Q: A lone methionine sits among the isoleucines and valines of this site. What protein is it in, and what is the starting binder?

A: The target is a DUF971 domain-containing protein from an Ignavibacteria bacterium: MAPIQIKIKEKKYLYIKWQDSTESSVRLTSLRRICPCAMCSEERLKQGKDYIPIYNDDQVAVLNVKMVGYYGINVHWKDGHKLGIYEYDLLRRIAEQQR

The binder is a nanobody, numbered sequentially along its chain: QVQLVESGGGLVQAGGSLKVSCAASGRTFSNYGMAWFRQAPGKEREFVSGIISKDFIDYADSVKGRFTISRDNTKNTVSLQMDSLKPEDTAVYYCAANGEGSLVLDDEENFAYWGQGTQVTVSS

Predicted structure:
């Protein structure tokens, strides 16, 4: 299920409209916290379940969003972090958990 | 090099229709996002519509339902069909291409290539 529209809304949300016309809205802070890259994954394992990160503005500001194959997107953050490839299923799960 | 050339602008009565087109020369943009922005006198340039493919299209709320963007990769063109035109649609319309494959089409900072603009004037 591929995206047909992607926007950054209110500098707070990654908005995605999907092929089936459903919509997902993911808080940028959640998107950064759950970044699936190896560095972020290892850091989460070290921090424990109760850790709440505090981000500066550039860490949660999106510079760019690019397509990866037919299964995900790559998010480039203004702080220079760009290693996270978010599969479409992950994005939908993150959005559902925020409800 | 890549050049974007707009055409089709002009004067039209309110309620009328107009089609603007943008031709890219130099190379094919089949995988690039292309968009229309517009700027009225004394206002900031604003997003109108963008397209990556027939299945990835965006419209500003102010034009949704009245404007239709389309793309012809064999002719390397993007077009904007503007129906039910209003005086507030009066502006210079700019074609833009993002060059780096960004999926966020409504942010002008993601666009590396710009045309010179074409004037659209809607009389009341």

Every structure and outcome here is computed, and none is measured.

Q: How do the two meet?

A: Mainly along target strands. In the binder's CDR2, Phe56 lies against target Pro3 through Ile6, while Asp58 hydrogen-bonds to Gln5 and forms a salt bridge with Lys7. In its CDR3, Ser102 hydrogen-bonds to target Asn64, Leu103 rests on Ile6, Val65, Lys66 and Met67, and Val104 touches Val65. Leu103 also makes a backbone hydrogen bond with Val65. Each design changes the best binder so far, the incumbent.

Q: Is L103F predicted to weaken or strengthen binding?

A: Weaken. The CDR3 phenylalanine keeps leucine's contacts and adds target Pro3 and Ile73, while binder Ile52 and Gly101 gain contact with target Met67. These additions don't explain the loss, though a rigid ring may fit less comfortably than leucine.

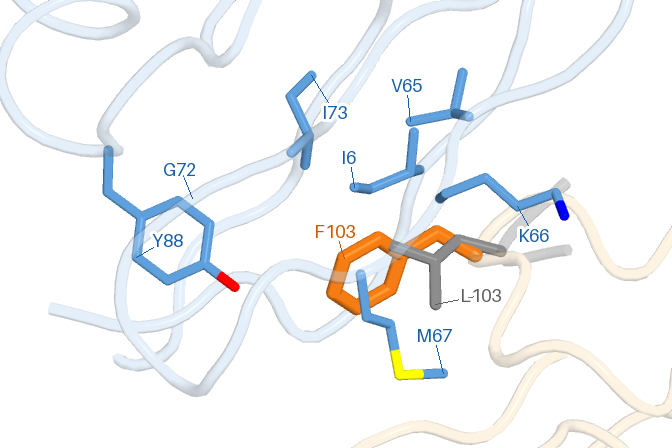
L103F is shown with target Ile6, Val65, Met67 and Ile73, the old side chain in gray, the new in orange and the target's residues in blue. In every panel, a dashed line is a polar contact in that particular model; the text follows the consensus of the predictions, so the two can differ.

Q: Is F56W with D58F and G101Q a predicted gain in affinity?

A: No, a large loss, and the complex cannot be placed reliably. The design enlarges the ring beside target Pro3 through Ile6, removes the acid paired with Lys7, and adds a side chain near Val65 and Lys66. Any of these could be responsible.

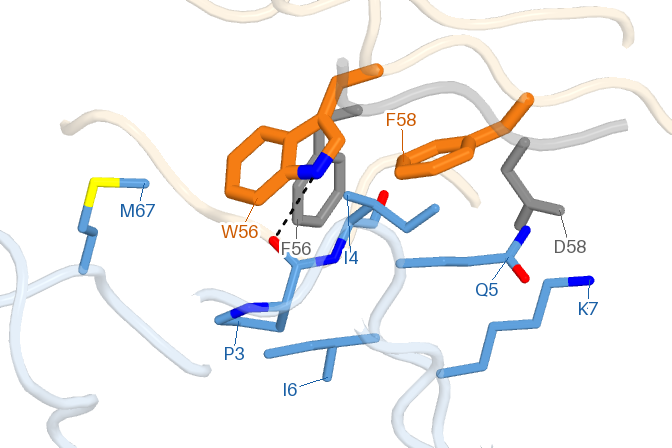
F56W and D58F appear with target Pro3 through Lys7 and Met67.

Q: Classify the predicted effect of E100D with L103F: enhancing, neutral or detrimental?

A: Detrimental. In CDR3, Glu100 only grazes target Asn64 and Lys66, whereas Asp100 forms a salt bridge with Lys66. Phe103 again spreads to target Pro3 and Ile73, and binder Asp58 loses its close fit against Gln5. The new charge pair fails to rescue a design carrying the phenylalanine.

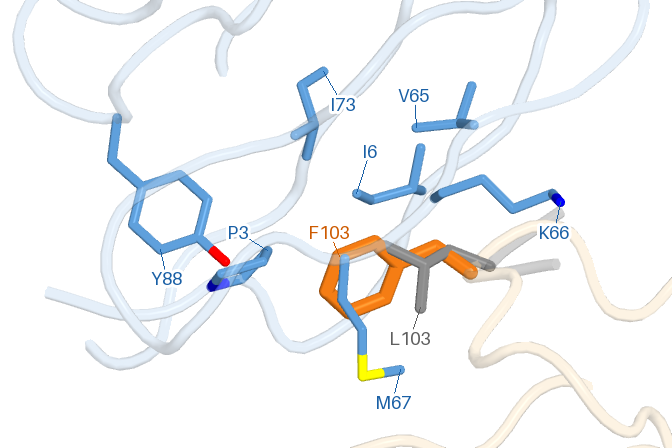
L103F is drawn with target Pro3, Ile6, Val65, Met67 and Ile73.

Q: Claim: D55F with L105S is predicted to bind better than the incumbent. Agree or disagree?

A: Disagree; it is far worse, with no dependable binding arrangement. Asp55 in CDR2 only brushes target Ile4, and Leu105 in CDR3 only brushes Ile6. Such light contacts don't explain the loss; perhaps one of these residues supports its loop's shape.

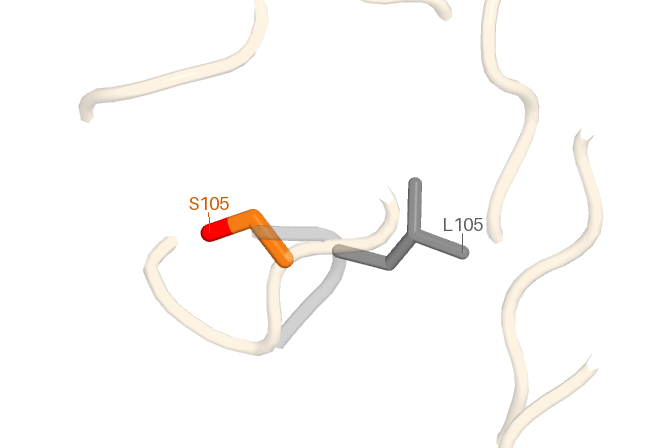
L105S is shown with the variant laid onto the earlier design's pose, and no target residue close enough to draw.

Q: Does V104D bring about stronger predicted binding?

A: No, binding weakens. The CDR3 aspartate gives up valine's contact with target Val65, touching Lys7 and hydrogen-bonding to the Ile8 backbone instead. Binder Asp106 gains a salt bridge with Lys7, but Asp58 loses its hydrogen bond to target Gln5. A charge probably suits this largely hydrophobic spot poorly.

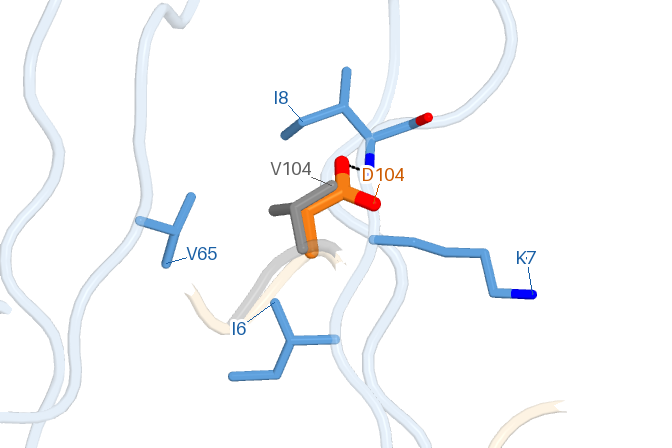
V104D appears with target Ile6, Lys7, Ile8 and Val65.

Q: What do S53T, G101S and V104L do to predicted binding?

A: They strengthen it, and this design becomes the incumbent. Where Val104 touches only target Val65, leucine also reaches Ile6, Lys7, Ile8 and Asn64, and binder Asn110 gains a hydrogen bond to the target's Leu63 backbone. Thr53 in CDR2 has no lasting contact, and Ser101 only skims the target. Leucine bridging the strands is a plausible cause, but the changes aren't separated.

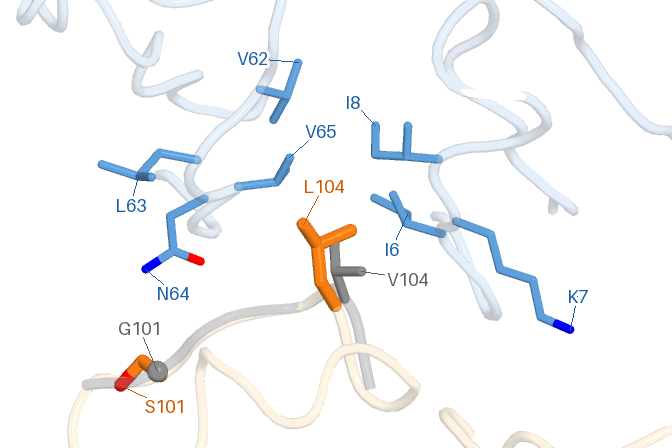
V104L and G101S are shown with target Ile6 through Ile8 and Val62 through Val65.

Q: Is E100K expected to weaken or strengthen binding?

A: Neither; it's about steady, and the incumbent stays. Glu100 now has a salt bridge with target Lys66, which Lys100 replaces with a backbone hydrogen bond to the same residue. Tolerance of a reversed charge suggests that this bridge contributes little.

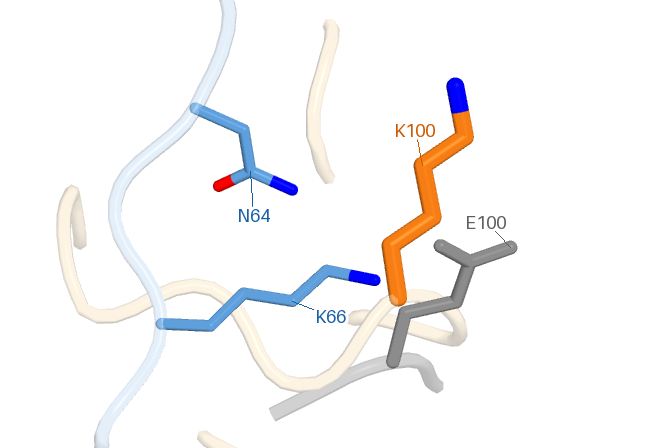
E100K is drawn with target Asn64 and Lys66.

Q: Is D58G with Y59L and D106E a predicted gain in affinity?

A: No, affinity falls. Gly58 loses the hydrogen bond to target Gln5 and the salt bridge with Lys7, while position 59 stays marginal. Glu106 in CDR3 forms its own bridge to Lys7, but binder Leu104 loses contact with that lysine and Asn110 lets go of target Leu63. An acid supplied from elsewhere apparently doesn't cover these losses.

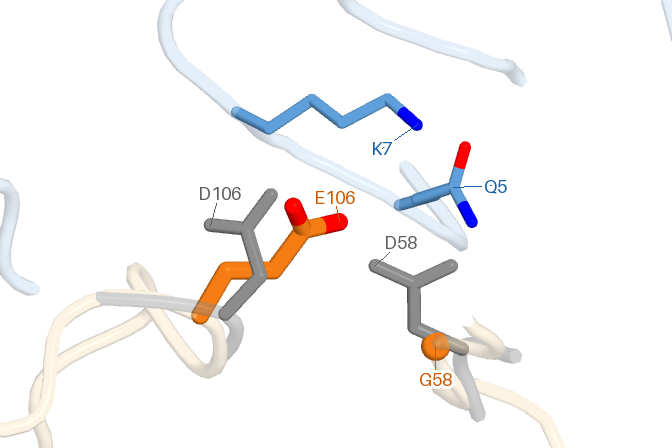
D58G and D106E appear with target Gln5 and Lys7.

Q: How would you classify the predicted effect of S101G, S102T and L104V?

A: Detrimental. Thr102 keeps the hydrogen bond to target Asn64, and Gly101 adds one through its backbone. Val104, however, reaches only target Ile8 and Val65, and binder Asn110 loses its bond to Leu63. This fits a preference for leucine's longer reach, without isolating it.

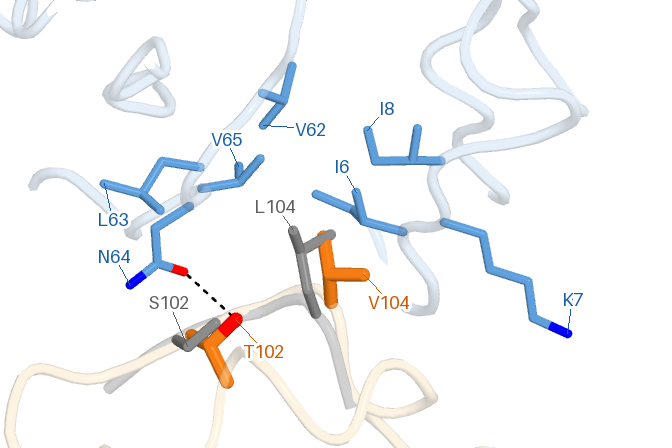
L104V and S102T are shown with target Ile6 through Ile8 and Val62 through Val65.

Q: Claim: K54P is a better binder in the predictions. Agree or disagree?

A: Disagree; it's about equal, so Lys54 stays. Neither residue makes lasting contact with the target, and CDR2 seems to tolerate proline's backbone restriction here.

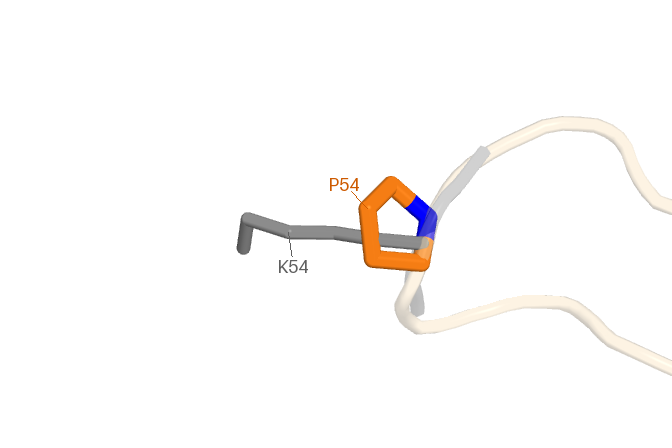
K54P is shown, with no target residue near enough to draw.

Q: Do D58N and E100F bring about stronger predicted binding?

A: No, binding weakens. Asn58 keeps its hold on target Gln5 but, being neutral, has no salt bridge with Lys7. Phe100 loses the bridge to target Lys66 and finds no replacement. Since lysine is tolerated at 100, the missing charge at 58 is the likelier cause, though phenylalanine may add a cost.

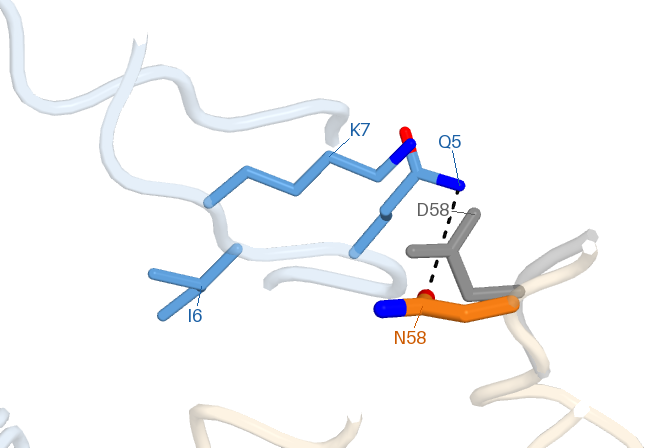
D58N is drawn with target Gln5, Ile6 and Lys7.

Q: What do D58G and L103F do to predicted binding?

A: They weaken it greatly. Gly58 loses hold of target Gln5 and Lys7, Phe103 again extends to Pro3 and Ile73, and binder Leu104 slips off target Lys7 and Ile8. Disturbing both loops at once may compound the damage.

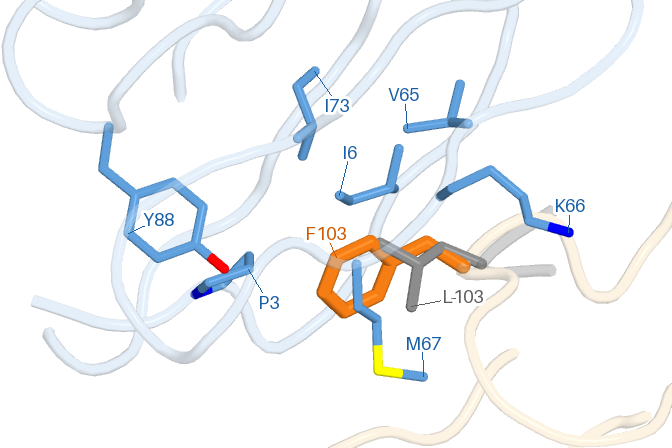
L103F appears with target Pro3, Ile6, Val65, Met67 and Ile73.

Q: Is N98Q predicted to weaken or strengthen binding?

A: Strengthen, and it joins the incumbent. Neither amide at this CDR3 position holds a target contact. Binder Glu100 gains a hydrogen bond to target Asn64, while Asn110 loses its bond to Leu63. The benefit looks indirect, perhaps an adjustment of the loop.

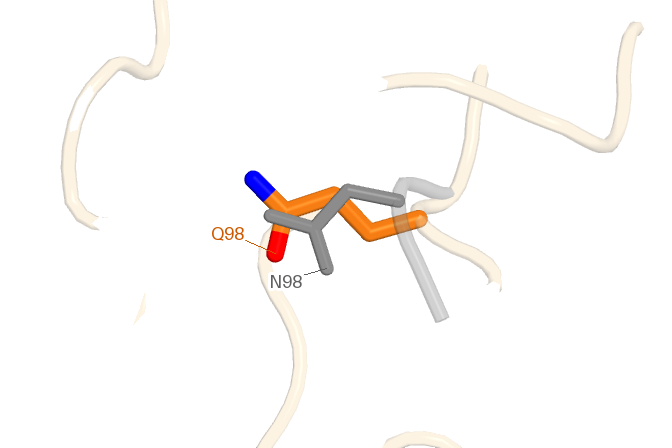
N98Q is shown, with no target residue within drawing range.

Q: Is D58K with S102N a predicted gain in affinity?

A: No, affinity drops sharply, and the binder's placement becomes uncertain. Lys58 puts a positive charge where aspartate pairs with target Lys7, so repulsion is plausible. Asn102 also replaces the small hydroxyl bonded to target Asn64, and may share the blame.

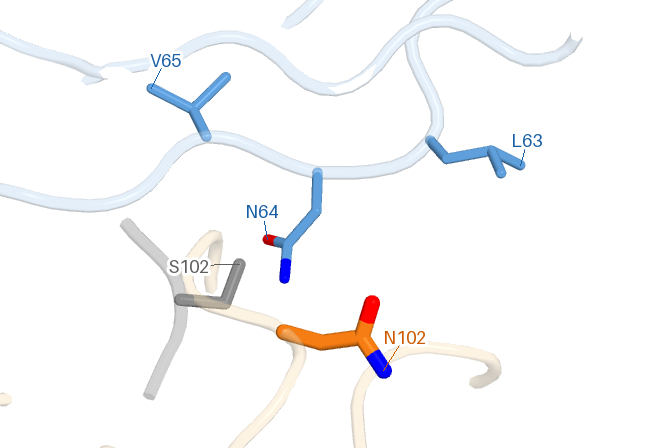
S102N is shown with target Leu63, Asn64 and Val65, the variant laid onto the earlier design's pose.

Q: Classify Y32N in the predictions: enhancing, neutral or detrimental?

A: Neutral, and it isn't kept. This CDR1 position has no lasting target contact either way. Binder Asp106 gains a salt bridge with target Lys7 as Glu100 loses its hydrogen bond to Asn64, which may be an even trade.

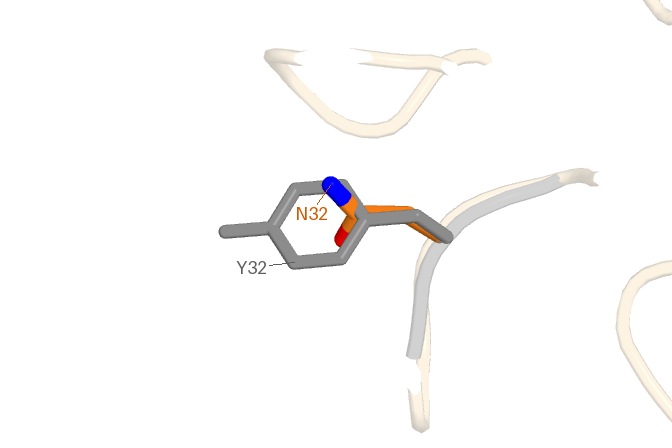
Y32N is drawn, with no target residue close enough to include.

Q: Claim: G99A, S101L and N110Q make a better predicted binder. Agree or disagree?

A: Disagree; it binds worse. In CDR3, Gln110 hydrogen-bonds to the target's Leu63 backbone, which Asn110 now only grazes. Ala99 makes no stable contact, and Leu101 merely skims target Asn64 and Lys66, as serine does. Binder Asp58 fits less closely against target Lys7. The added bulk at 99 or 101 may strain the loop.

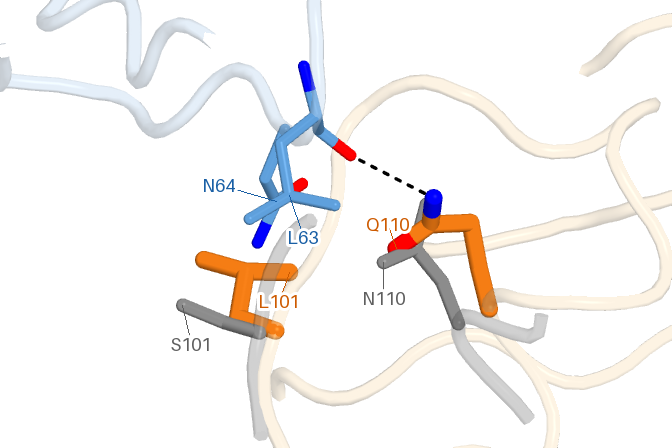
S101L and N110Q appear with target Leu63 and Asn64.

Q: Do E109K and N110Q bring about stronger predicted binding?

A: Yes, and both are kept. The longer Gln110 again reaches the target's Leu63 backbone, while position 109 stays clear of the target with either charge. Binder Asp58 and Glu100 sit less snugly against target Lys7 and Lys66, though their salt bridges remain. The new hydrogen bond may help, but it also occurs in the previous, weaker design, and the charge reversal could contribute.

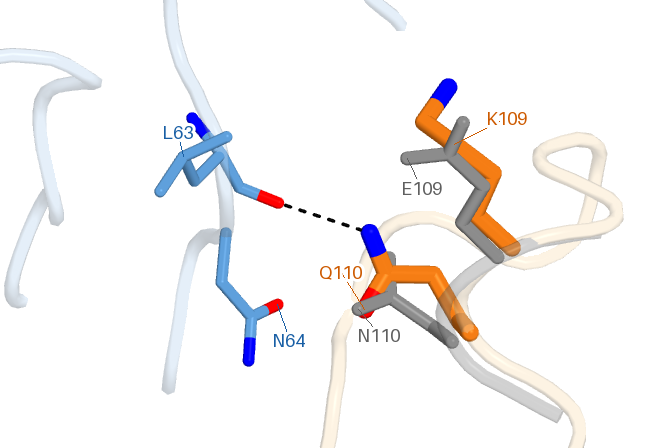
N110Q and E109K are shown with target Leu63 and Asn64.

Q: Which design is best overall?

A: That one, carrying S53T, N98Q, G101S, V104L, E109K and N110Q. It is predicted to bind far better than the start, with a confidently modelled interface: QVQLVESGGGLVQAGGSLKVSCAASGRTFSNYGMAWFRQAPGKEREFVSGIITKDFIDYADSVKGRFTISRDNTKNTVSLQMDSLKPEDTAVYYCAAQGESSLLLDDEKQFAYWGQGTQVTVSS

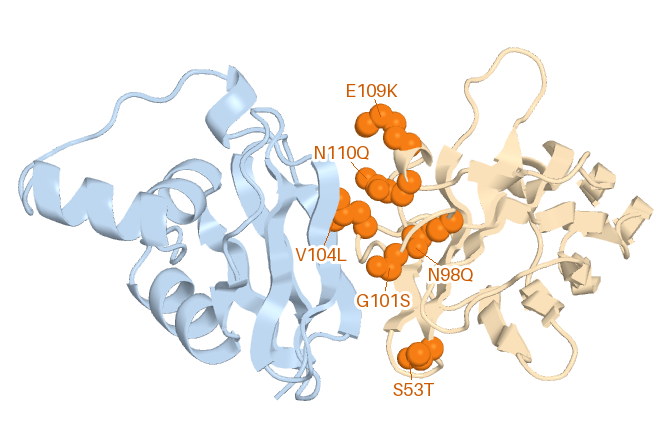
The whole final complex shows the target in pale blue, the binder in pale orange and the side chains that differ from the start as orange spheres.

Q: What does this target want from a binder?

A: The predictions favor a hydrophobic center with polar partners around it. Leucines at binder positions 103 and 104 cover target Ile6, Ile8, Val65 and Met67, with the backbone of 103 bonded to Val65. In CDR2, Phe56 covers target Pro3 through Ile6, and Asp58 serves both Gln5 and Lys7; every design replacing that acid fares worse, though always alongside other changes.

The favored design also has serines at 101 and 102 bonding to target Asn64, glutamine at 110 reaching the Leu63 backbone, and glutamine at 98, away from the target. Position 100 accepts either charge.

The predictions argue against phenylalanine at 103, aspartate at 104 and losing the negative charge at 58. They also suggest caution in changing Asp55 and Leu105 together, however little those residues touch the target.